# Tuning a nanobody against an Asp23/Gls24 family protein

The starting design is a nanobody (VHH) modelled against the Asp23/Gls24 family envelope stress response protein of Boudabousia liubingyangii, where it lies along a β-strand and the neighboring helices and loops.

Target sequence: MAARAMNNTVRAATAEAFEVPTAAVSVSMQQDEAPLHVRVTTALPDKALASGTDLVTVLTTKRAALQPRLTHLLGAEVGTLDLTVASIYHPHEKEVTPTQRNRVE

Starting nanobody: EVQLQASGGGLVQAGGSLRLSCAASGRTSSLLLMAWFRQAPGKEREFVTAIIWPGDKGSYTDSVKGRFTISRDNAKNTVYLEMNSLKPEDTAVYYCATMVAIPLNNLKSSSNWAYWGQGTQVTVSS

Predicted starting complex, target first:
């Protein structure tokens, strides 16, 4: 699998697992033979912050599930997955539809 | 850059209670992971508890479950550690730590934490 395709696969899988846009995910990995060393930075959606949530447990569970999934999707052993949550994604921008610049009546 | 101020330590009899405070100042973010570690004489610094802002439920090491509660005040960037039913084994210097990004690989290792406060001594006499 080509390096760009592997990078895109990791980004998409991470975005799906964390329920964020792919633009909120950054991926760096070595393109050598397995085992792969994958470094991912992602956002967390604000809806994941519901009251009564033990976020430490939620996030570590998501990471533990993601590593074997990436091995499966890439067809190569992921020896290390360094996963960092660095921001909160606020989807309020999706609630505001851009006004069409050229209004025709 | 974050500065941490830990306070509230002291001398207490076994079975007693103390409340530690850790205030963060400086650059804050919408994501703030705060934790308490402790170091007894001659031992390595060990994880006690952590909470991720804006979540409201902490994660605890087994030896303190049911006795210690981490919480966040209504004021932002301050966490508390309520310690009840204290034992002589809880005697340690308590440190608060924080980071503005969460490396999920090994949160309980002290080497993964970026910002540390000064320690506050807790001494539990029998």
């Amino acid at each position: 699998m080509a390096a760009r395709a592997m990078n895109n696969t990791v980004r998409a899988a991470t975005a799906e697992a964390f329920e964020v846009p792919t633009a909120a995910v950054s991926v760096s990995m070595q393109q050598d033979e397995a085992p792969l060393h994958v470094r991912v930075t992602t956002a967390l959606p604000d809806k994941a912050l519901a009251s009564g949530t033990d976020l430490v447990t939620v996030l570590t569970t998501k990471r533990a599930a993601l590593q074997p999934r990436l091995t499966h999707l890439l067809g190569a052993e992921v020896g290390t997955l360094d996963l960092t949550v660095a921001s909160i994604y606020h989807p309020h921008e999706k609630e505001v539809t851009p006004t069409q610049r050229n209004r025709v009546e | 850059e974050v500065q941490l101020q830990a306070s509230g330590g002291g001398l207490v009899q076994a079975g007693g209670s103390l409340r530690l405070s850790c205030a963060a100042s400086g650059r804050t973010s919408s994501l703030l992971l705060m934790a308490w570690f402790r170091q007894a004489p001659g031992k390595e610094r060990e994880f006690v508890t952590a909470i991720i802002w804006p979540g409201d439920k902490g994660s605890y090491t087994d030896s303190v479950k049911g006795r210690f509660t981490i919480s966040r005040d209504n004021a932002k960037n301050t966490v508390y550690l309520e310690m009840n039913s204290l034992k002589p084994e809880d005697t340690a210097v308590y440190y608060c730590a924080t980071m503005v990004a969460i490396p999920l690989n090994n949160l309980k290792s002290s080497s993964n934490w970026a910002y540390w406060g000064q320690g506050t001594q807790v001494t539990v006499s029998s």

Numbering is sequential along each chain, without an antibody scheme. In the binder's CDR3, I102 and L104 form backbone hydrogen bonds with target strand residues V85 and L83, and N105 hydrogen-bonds to target R63 and D82. CDR1 rests against the end of that strand, while CDR2 meets the target between L49 and V56.

All structures and changes in binding described here come from computation, with nothing measured. Each trial alters the best design so far, called the reference, and is compared with it.

## Trial 1: G55I

G55I in CDR2 is computed to be strongly unfavorable. The glycine only grazes target L55, and the isoleucine variant cannot be placed reliably on the target. A branched side chain may crowd or reshape the loop in its present sequence.

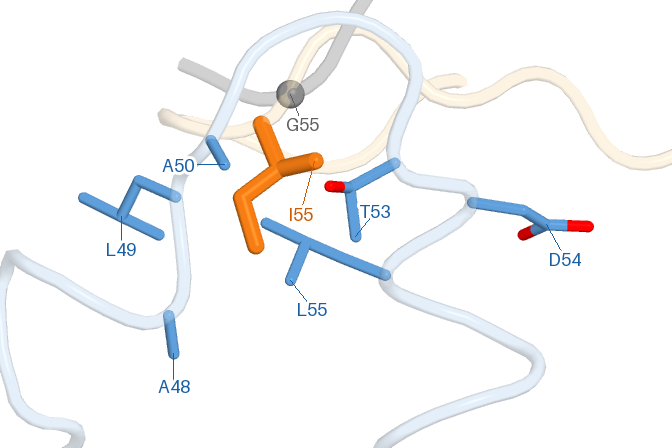
G55I laid onto the earlier pose, with the old residue gray, the new one orange and target residues, including L49 and L55, blue. Only one of the repeated predictions is pictured each time, with dashes for its possible hydrogen bonds; some don't hold up in repeat predictions, and the text doesn't count them.

## Trial 2: N105D

N105D in CDR3 gives a much poorer predicted binder. The asparagine hydrogen-bonds to target R63 and D82 and to the backbone of L81 and L83; the variant has no dependable model. Aspartate is similar in shape but cannot donate side-chain hydrogen bonds, and its charge probably repels target D82.

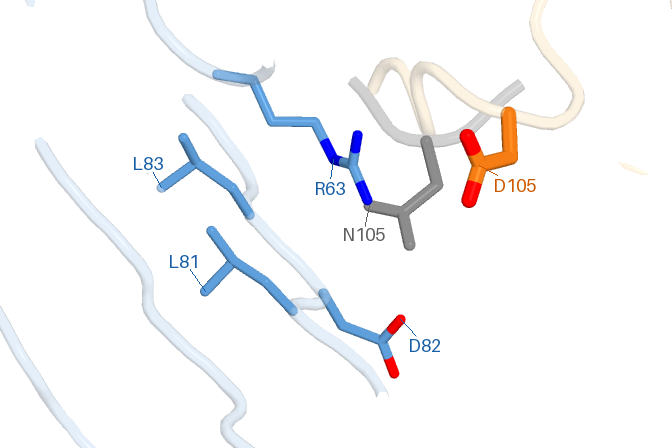
N105D laid onto the earlier pose, beside target R63, L81, D82 and L83.

## Trial 3: I102L, P103Y and N105K

With I102L, P103Y and N105K in CDR3, the modelled interaction gets much weaker. In the reference, I102 pairs with the backbone of target V85, P103 brushes target L83 and T84, and N105 supplies its polar network. The variant's placement is uncertain, and any of these changes could disturb the pairing with the strand.

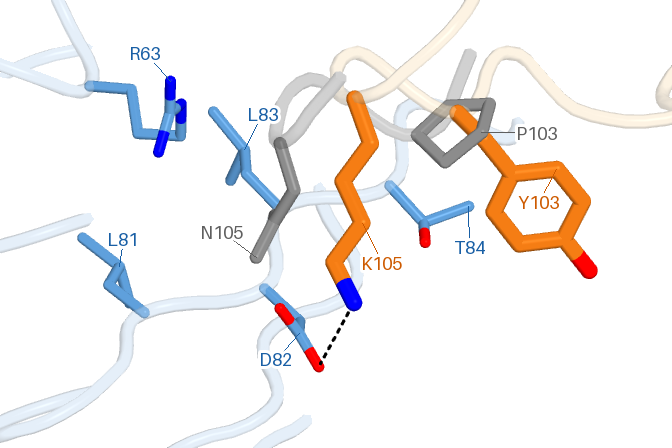
N105K and P103Y with target R63 and L81 through T84.

## Trial 4: I52V and D56Q

I52V and D56Q in CDR2 leave predicted binding about the same, so the reference stays. The shorter V52 keeps target L55 but loses target V56. Q56 trades hydrogen bonds to target S51 and G52 for one to the A50 backbone and contact with L49.

Elsewhere, binder L32 replaces L31 against target A86, L31 leaves target I88, and L104 leaves target V85. Gains and losses may roughly cancel.

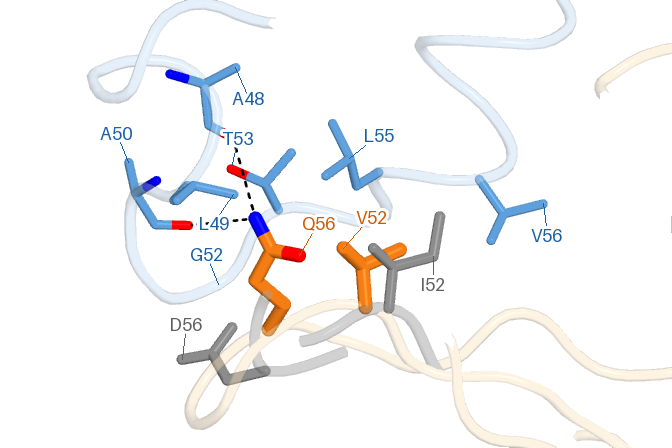
D56Q and I52V near target L49, A50, L55 and V56.

## Trial 5: L31S, D56Y and I102V

L31S, D56Y and I102V, one in each CDR, are together computed to be very unfavorable. They shrink the leucine lying against target V85, A86 and I88, replace the aspartate bonded to target S51, and shorten the residue paired with target V85. No trustworthy complex emerges to show which matters most.

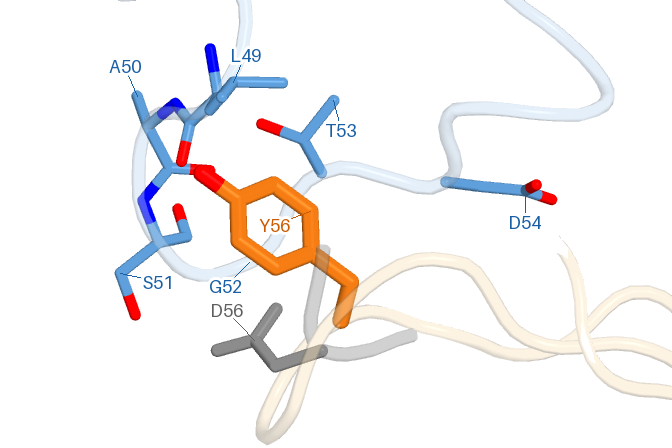
D56Y laid onto the earlier pose, beside target L49 through D54.

## Trial 6: S30A, L31M and N105G

Combining S30A and L31M in CDR1 with N105G makes a far poorer predicted binder. Binder S30 only skims target I88, while L31 sits against it. The variant has no clear placement. Glycine removes all of N105's side-chain hydrogen bonds, a plausible cause, though the CDR1 substitutions may contribute.

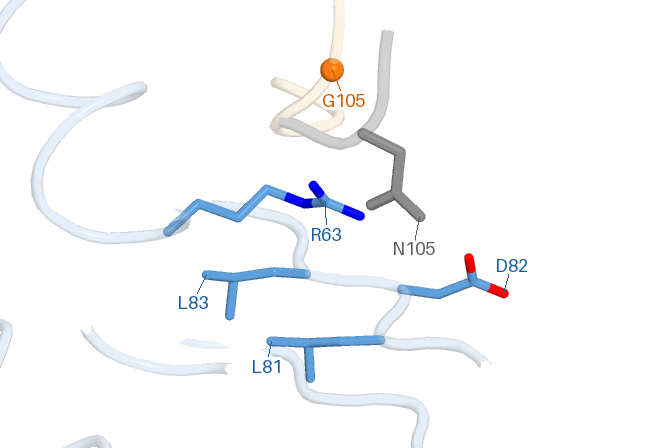
N105G with target R63, L81, D82 and L83.

## Trial 7: L31A

L31A alone weakens the modelled interaction, plainly though less severely than the earlier losses. Leucine covers target V85, A86 and I88, and alanine's methyl group probably leaves this nonpolar patch more exposed. The variant's structure is too uncertain to confirm that.

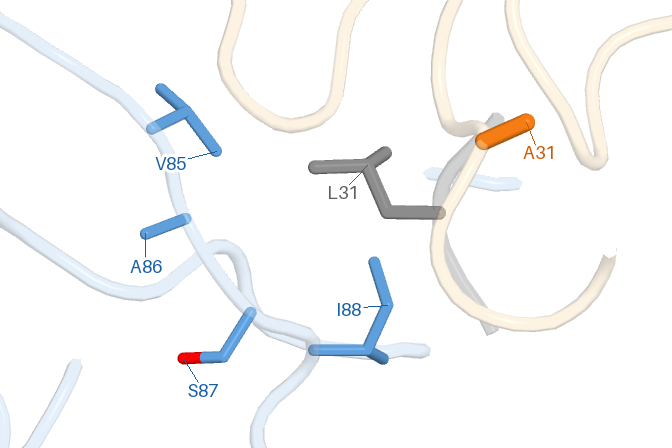
L31A laid onto the earlier pose, against target V85 through I88.

## Trial 8: D56G

D56G in CDR2 is computed to be favorable and becomes the reference. The aspartate's hydrogen bonds to target S51 and G52 disappear, and glycine lightly touches target L49 and L55. However, binder K57 gains a backbone hydrogen bond with target T53, and binder S59 bonds to target D54.

Glycine's flexibility may let its neighbors settle closer. That apparently outweighs L31 losing target A86 and L104 losing target V85.

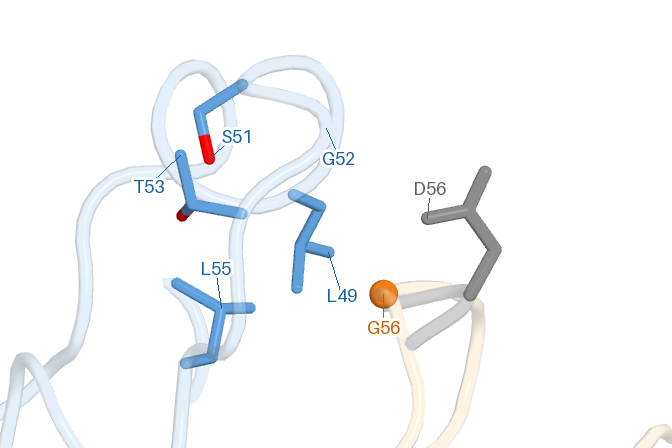
D56G among target L49, S51, G52, T53 and L55.

## Trial 9: A101R, N105D and W113Y

A101R, N105D and W113Y in CDR3 yield a much poorer predicted binder. R101 adds target T84 to its A86 contact, and position 113 has no lasting contact before or after. D105 forms a salt bridge with target R63 but sits near the negative D82, without asparagine's bonds to the target backbone.

The nanobody also shifts: its I52 trades target V56 for L49, I102 loses side-chain contact with target V85, and L104 loses target F18. Trial 2 makes N105D a likely contributor.

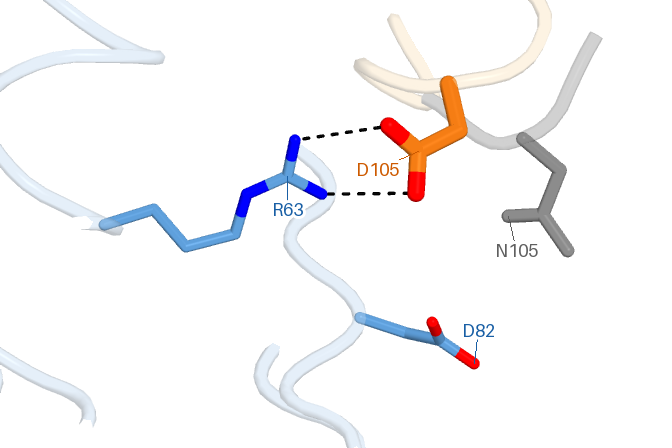
N105D beside target R63 and D82, with the old binder laid onto the new pose.

## Trial 10: I102L

I102L by itself is computed to be highly unfavorable. The reference isoleucine both pairs with the backbone of target V85 and nestles against it, whereas the leucine variant finds no reliable fit. These residues are isomers, so shape probably matters: branching at the β-carbon, as in isoleucine, suits an extended strand.

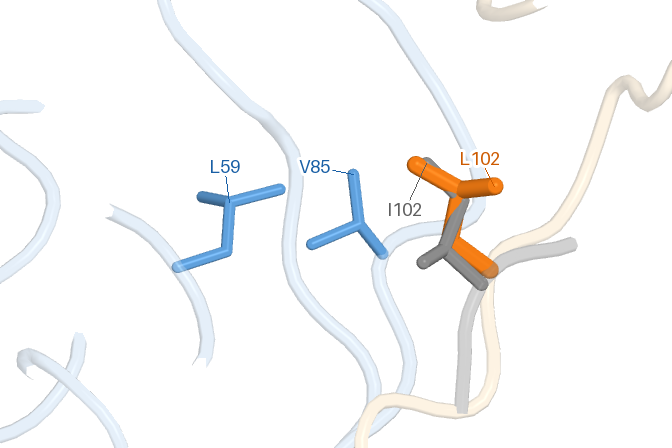
I102L with target L59 and V85.

## Trial 11: P54W, I102Q and L107M

After P54W in CDR2 and I102Q and L107M in CDR3, the modelled interaction is far weaker. The original residues make nonpolar contacts with target L49, V85 and V56, respectively, and the new contacts cannot be established. Polar glutamine may suit V85 poorly, but its effect is not isolated.

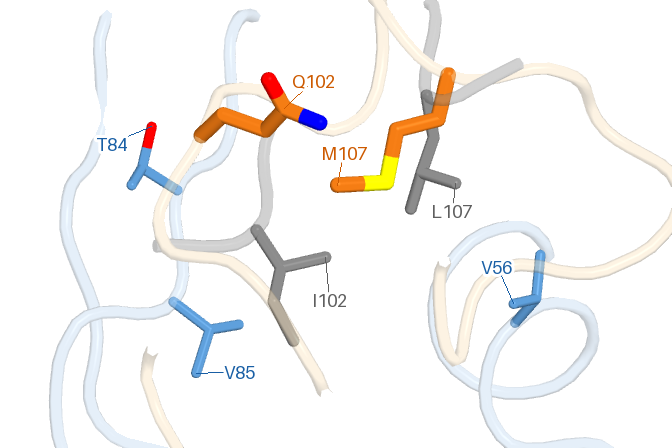
I102Q and L107M near target V56, T84 and V85.

## Trial 12: L32P and L107N

L32P in CDR1 and L107N in CDR3 produce a much poorer predicted binder. The leucines lean on target A86 and V56, respectively, and without them the complex is poorly defined. Proline restricts the backbone and asparagine makes a nonpolar contact polar, so either could be responsible.

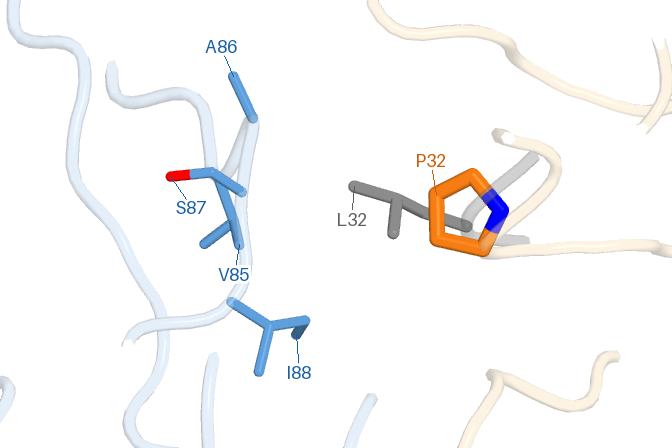
L32P laid onto the earlier pose, beside target V85 through I88.

## Trial 13: G55D, L104N and L107V

G55D, L104N and L107V are jointly computed to be strongly unfavorable. Binder G55 hardly meets target L49 and L107 rests on target V56, while L104 fits among target F18, L59, R63 and L83. Putting an amide in that largely hydrophobic pocket is probably costly, although the variant gives no dependable structure and the effects cannot be separated.

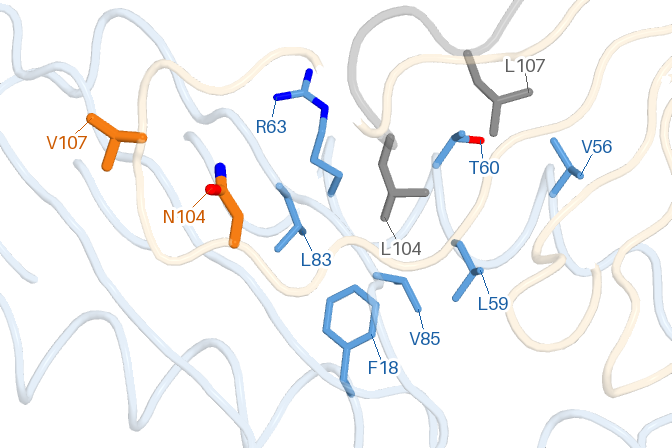
L104N and L107V laid onto the earlier pose, with target F18, V56, L59, R63 and L83.

## Trial 14: I52L and P54K

With I52L and P54K in CDR2, the modelled interaction gets stronger, and both join D56G in the reference. L52 contacts target L49 and L55, where isoleucine contacted target L55 and V56. K54 keeps only a trace of proline's contact with target L49, and binder L104 regains target V85. Better nonpolar fit may explain the gain, but neither substitution is tested alone.

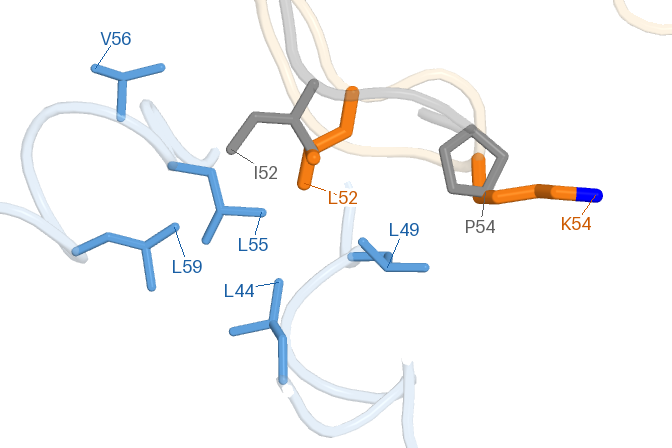
I52L and P54K with target L44, L49, L55, V56 and L59.

## Trial 15: G55V, K57A and G58S

G55V, K57A and G58S in CDR2 give a better predicted binder, and all are carried forward. Binder V55 reaches target D46. A57 lies against target L49, giving up lysine's contacts with target G52 and T53. Binder position 58, formerly just brushing target D54, now pairs with the backbone of target L55.

Binder S59 also gains target L55, and the backbone of framework Y60 bonds to target D54. Hydrogen bonds from binder G56 and N105 to the backbones of target L49 and L83, respectively, are lost. The loop appears to reseat as a whole, which may be why valine is accommodated where isoleucine alone was not.

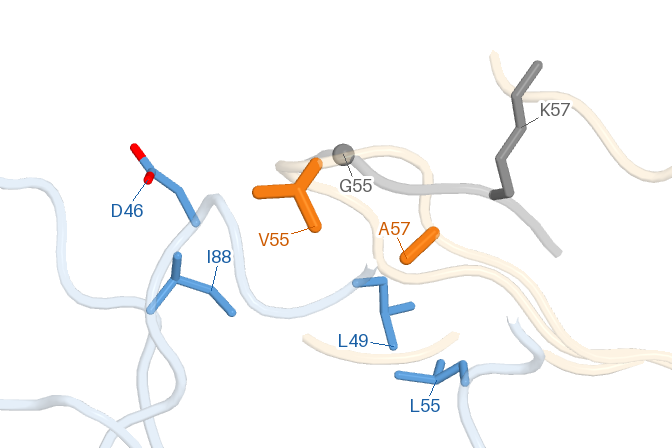
K57A and G55V near target D46, L49, L55 and I88, with the old binder laid onto the new pose.

## Trial 16: I102F and N105D

I102F with N105D makes the modelled interaction much weaker. F102 keeps its contacts with target V85 and extends to target L55 and L59. D105 exchanges asparagine's hydrogen bonds for a salt bridge to target R63, again close to the like charge of D82.

Binder L32 gains target S87, but S59 loses target L55 and L104 loses target F18 and V85. The new contacts apparently cannot offset charge repulsion and a less well seated L104.

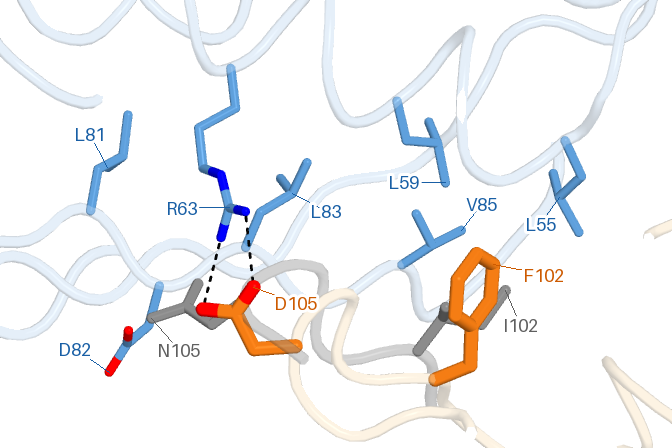
I102F and N105D with target L55, L59, R63, D82 and V85.

## Trial 17: A101E, I102F and N105D

A101E, I102F and N105D are computed to be very unfavorable together. E101 keeps alanine's contact with target A86 and adds T84. The other contact changes repeat those of trial 16, including D105 beside target D82, so the longer reach along the strand does not rescue the pair.

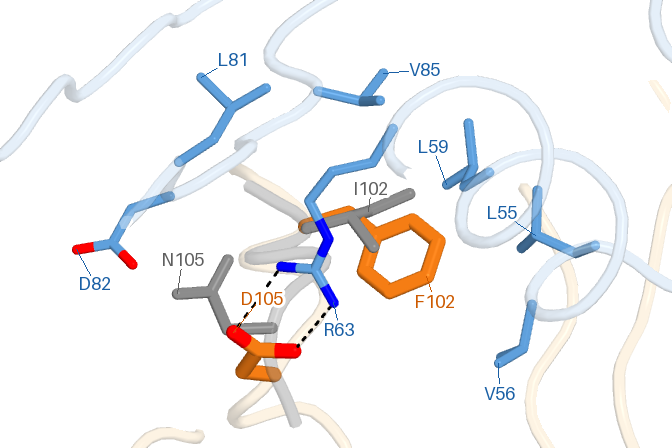
I102F and N105D among target L55, V56, R63, D82 and V85.

## Trial 18: K54E, I102F and N105D

K54E, I102F and N105D make a far poorer predicted binder. Binder K54 has no stable partner in the reference, whereas E54 touches target I88 and hydrogen-bonds to target H90. The remaining changes match trial 16 and probably dominate, leaving the value of K54E alone unknown.

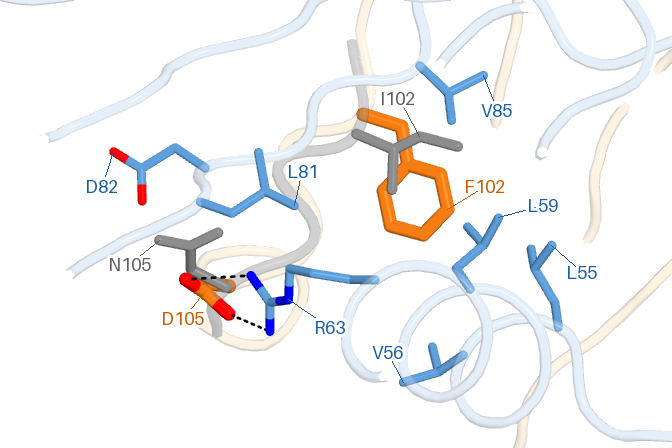
I102F and N105D near target L59, R63, L81, D82 and V85.

## The final design and what the target wants

The best design is the reference from trial 15, carrying I52L, P54K, G55V, D56G, K57A and G58S. It is a far better predicted binder than the start, and its interface is modelled with confidence.

Final nanobody: EVQLQASGGGLVQAGGSLRLSCAASGRTSSLLLMAWFRQAPGKEREFVTAILWKVGASSYTDSVKGRFTISRDNAKNTVYLEMNSLKPEDTAVYYCATMVAIPLNNLKSSSNWAYWGQGTQVTVSS

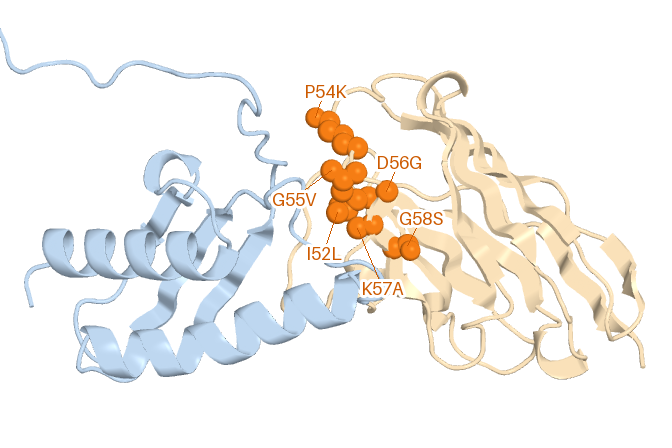
The whole final complex, with the target pale blue, the binder pale orange and side chains that differ from the start as orange spheres.

The predictions favor a CDR3 that pairs with the target strand at L83 and V85. They prefer β-branched isoleucine at binder position 102, leucine at 104 for the pocket around target F18 and L59, and neutral asparagine at 105, which can bond to both target R63 and D82. Nonpolar support comes from binder A101 on target A86, L107 on target V56, and L32 on target V85, A86 and I88. Leucine is also favored over alanine at binder position 31.

The predicted gains all come from CDR2 substitutions. Here the models favor glycine at 56 and, in the combinations tried, L52 against target L55, V55 against target D46 and a small A57 against target L49. Binder S58, S59 and Y60 add hydrogen bonds to target D54 and L55.

The predictions argue against aspartate at binder position 105 despite its salt bridge, leucine at 102, and isoleucine at 55 in the original loop. Polar replacements for binder I102, L104 or L107, and proline at 32, also look risky, though they appear only alongside other substitutions.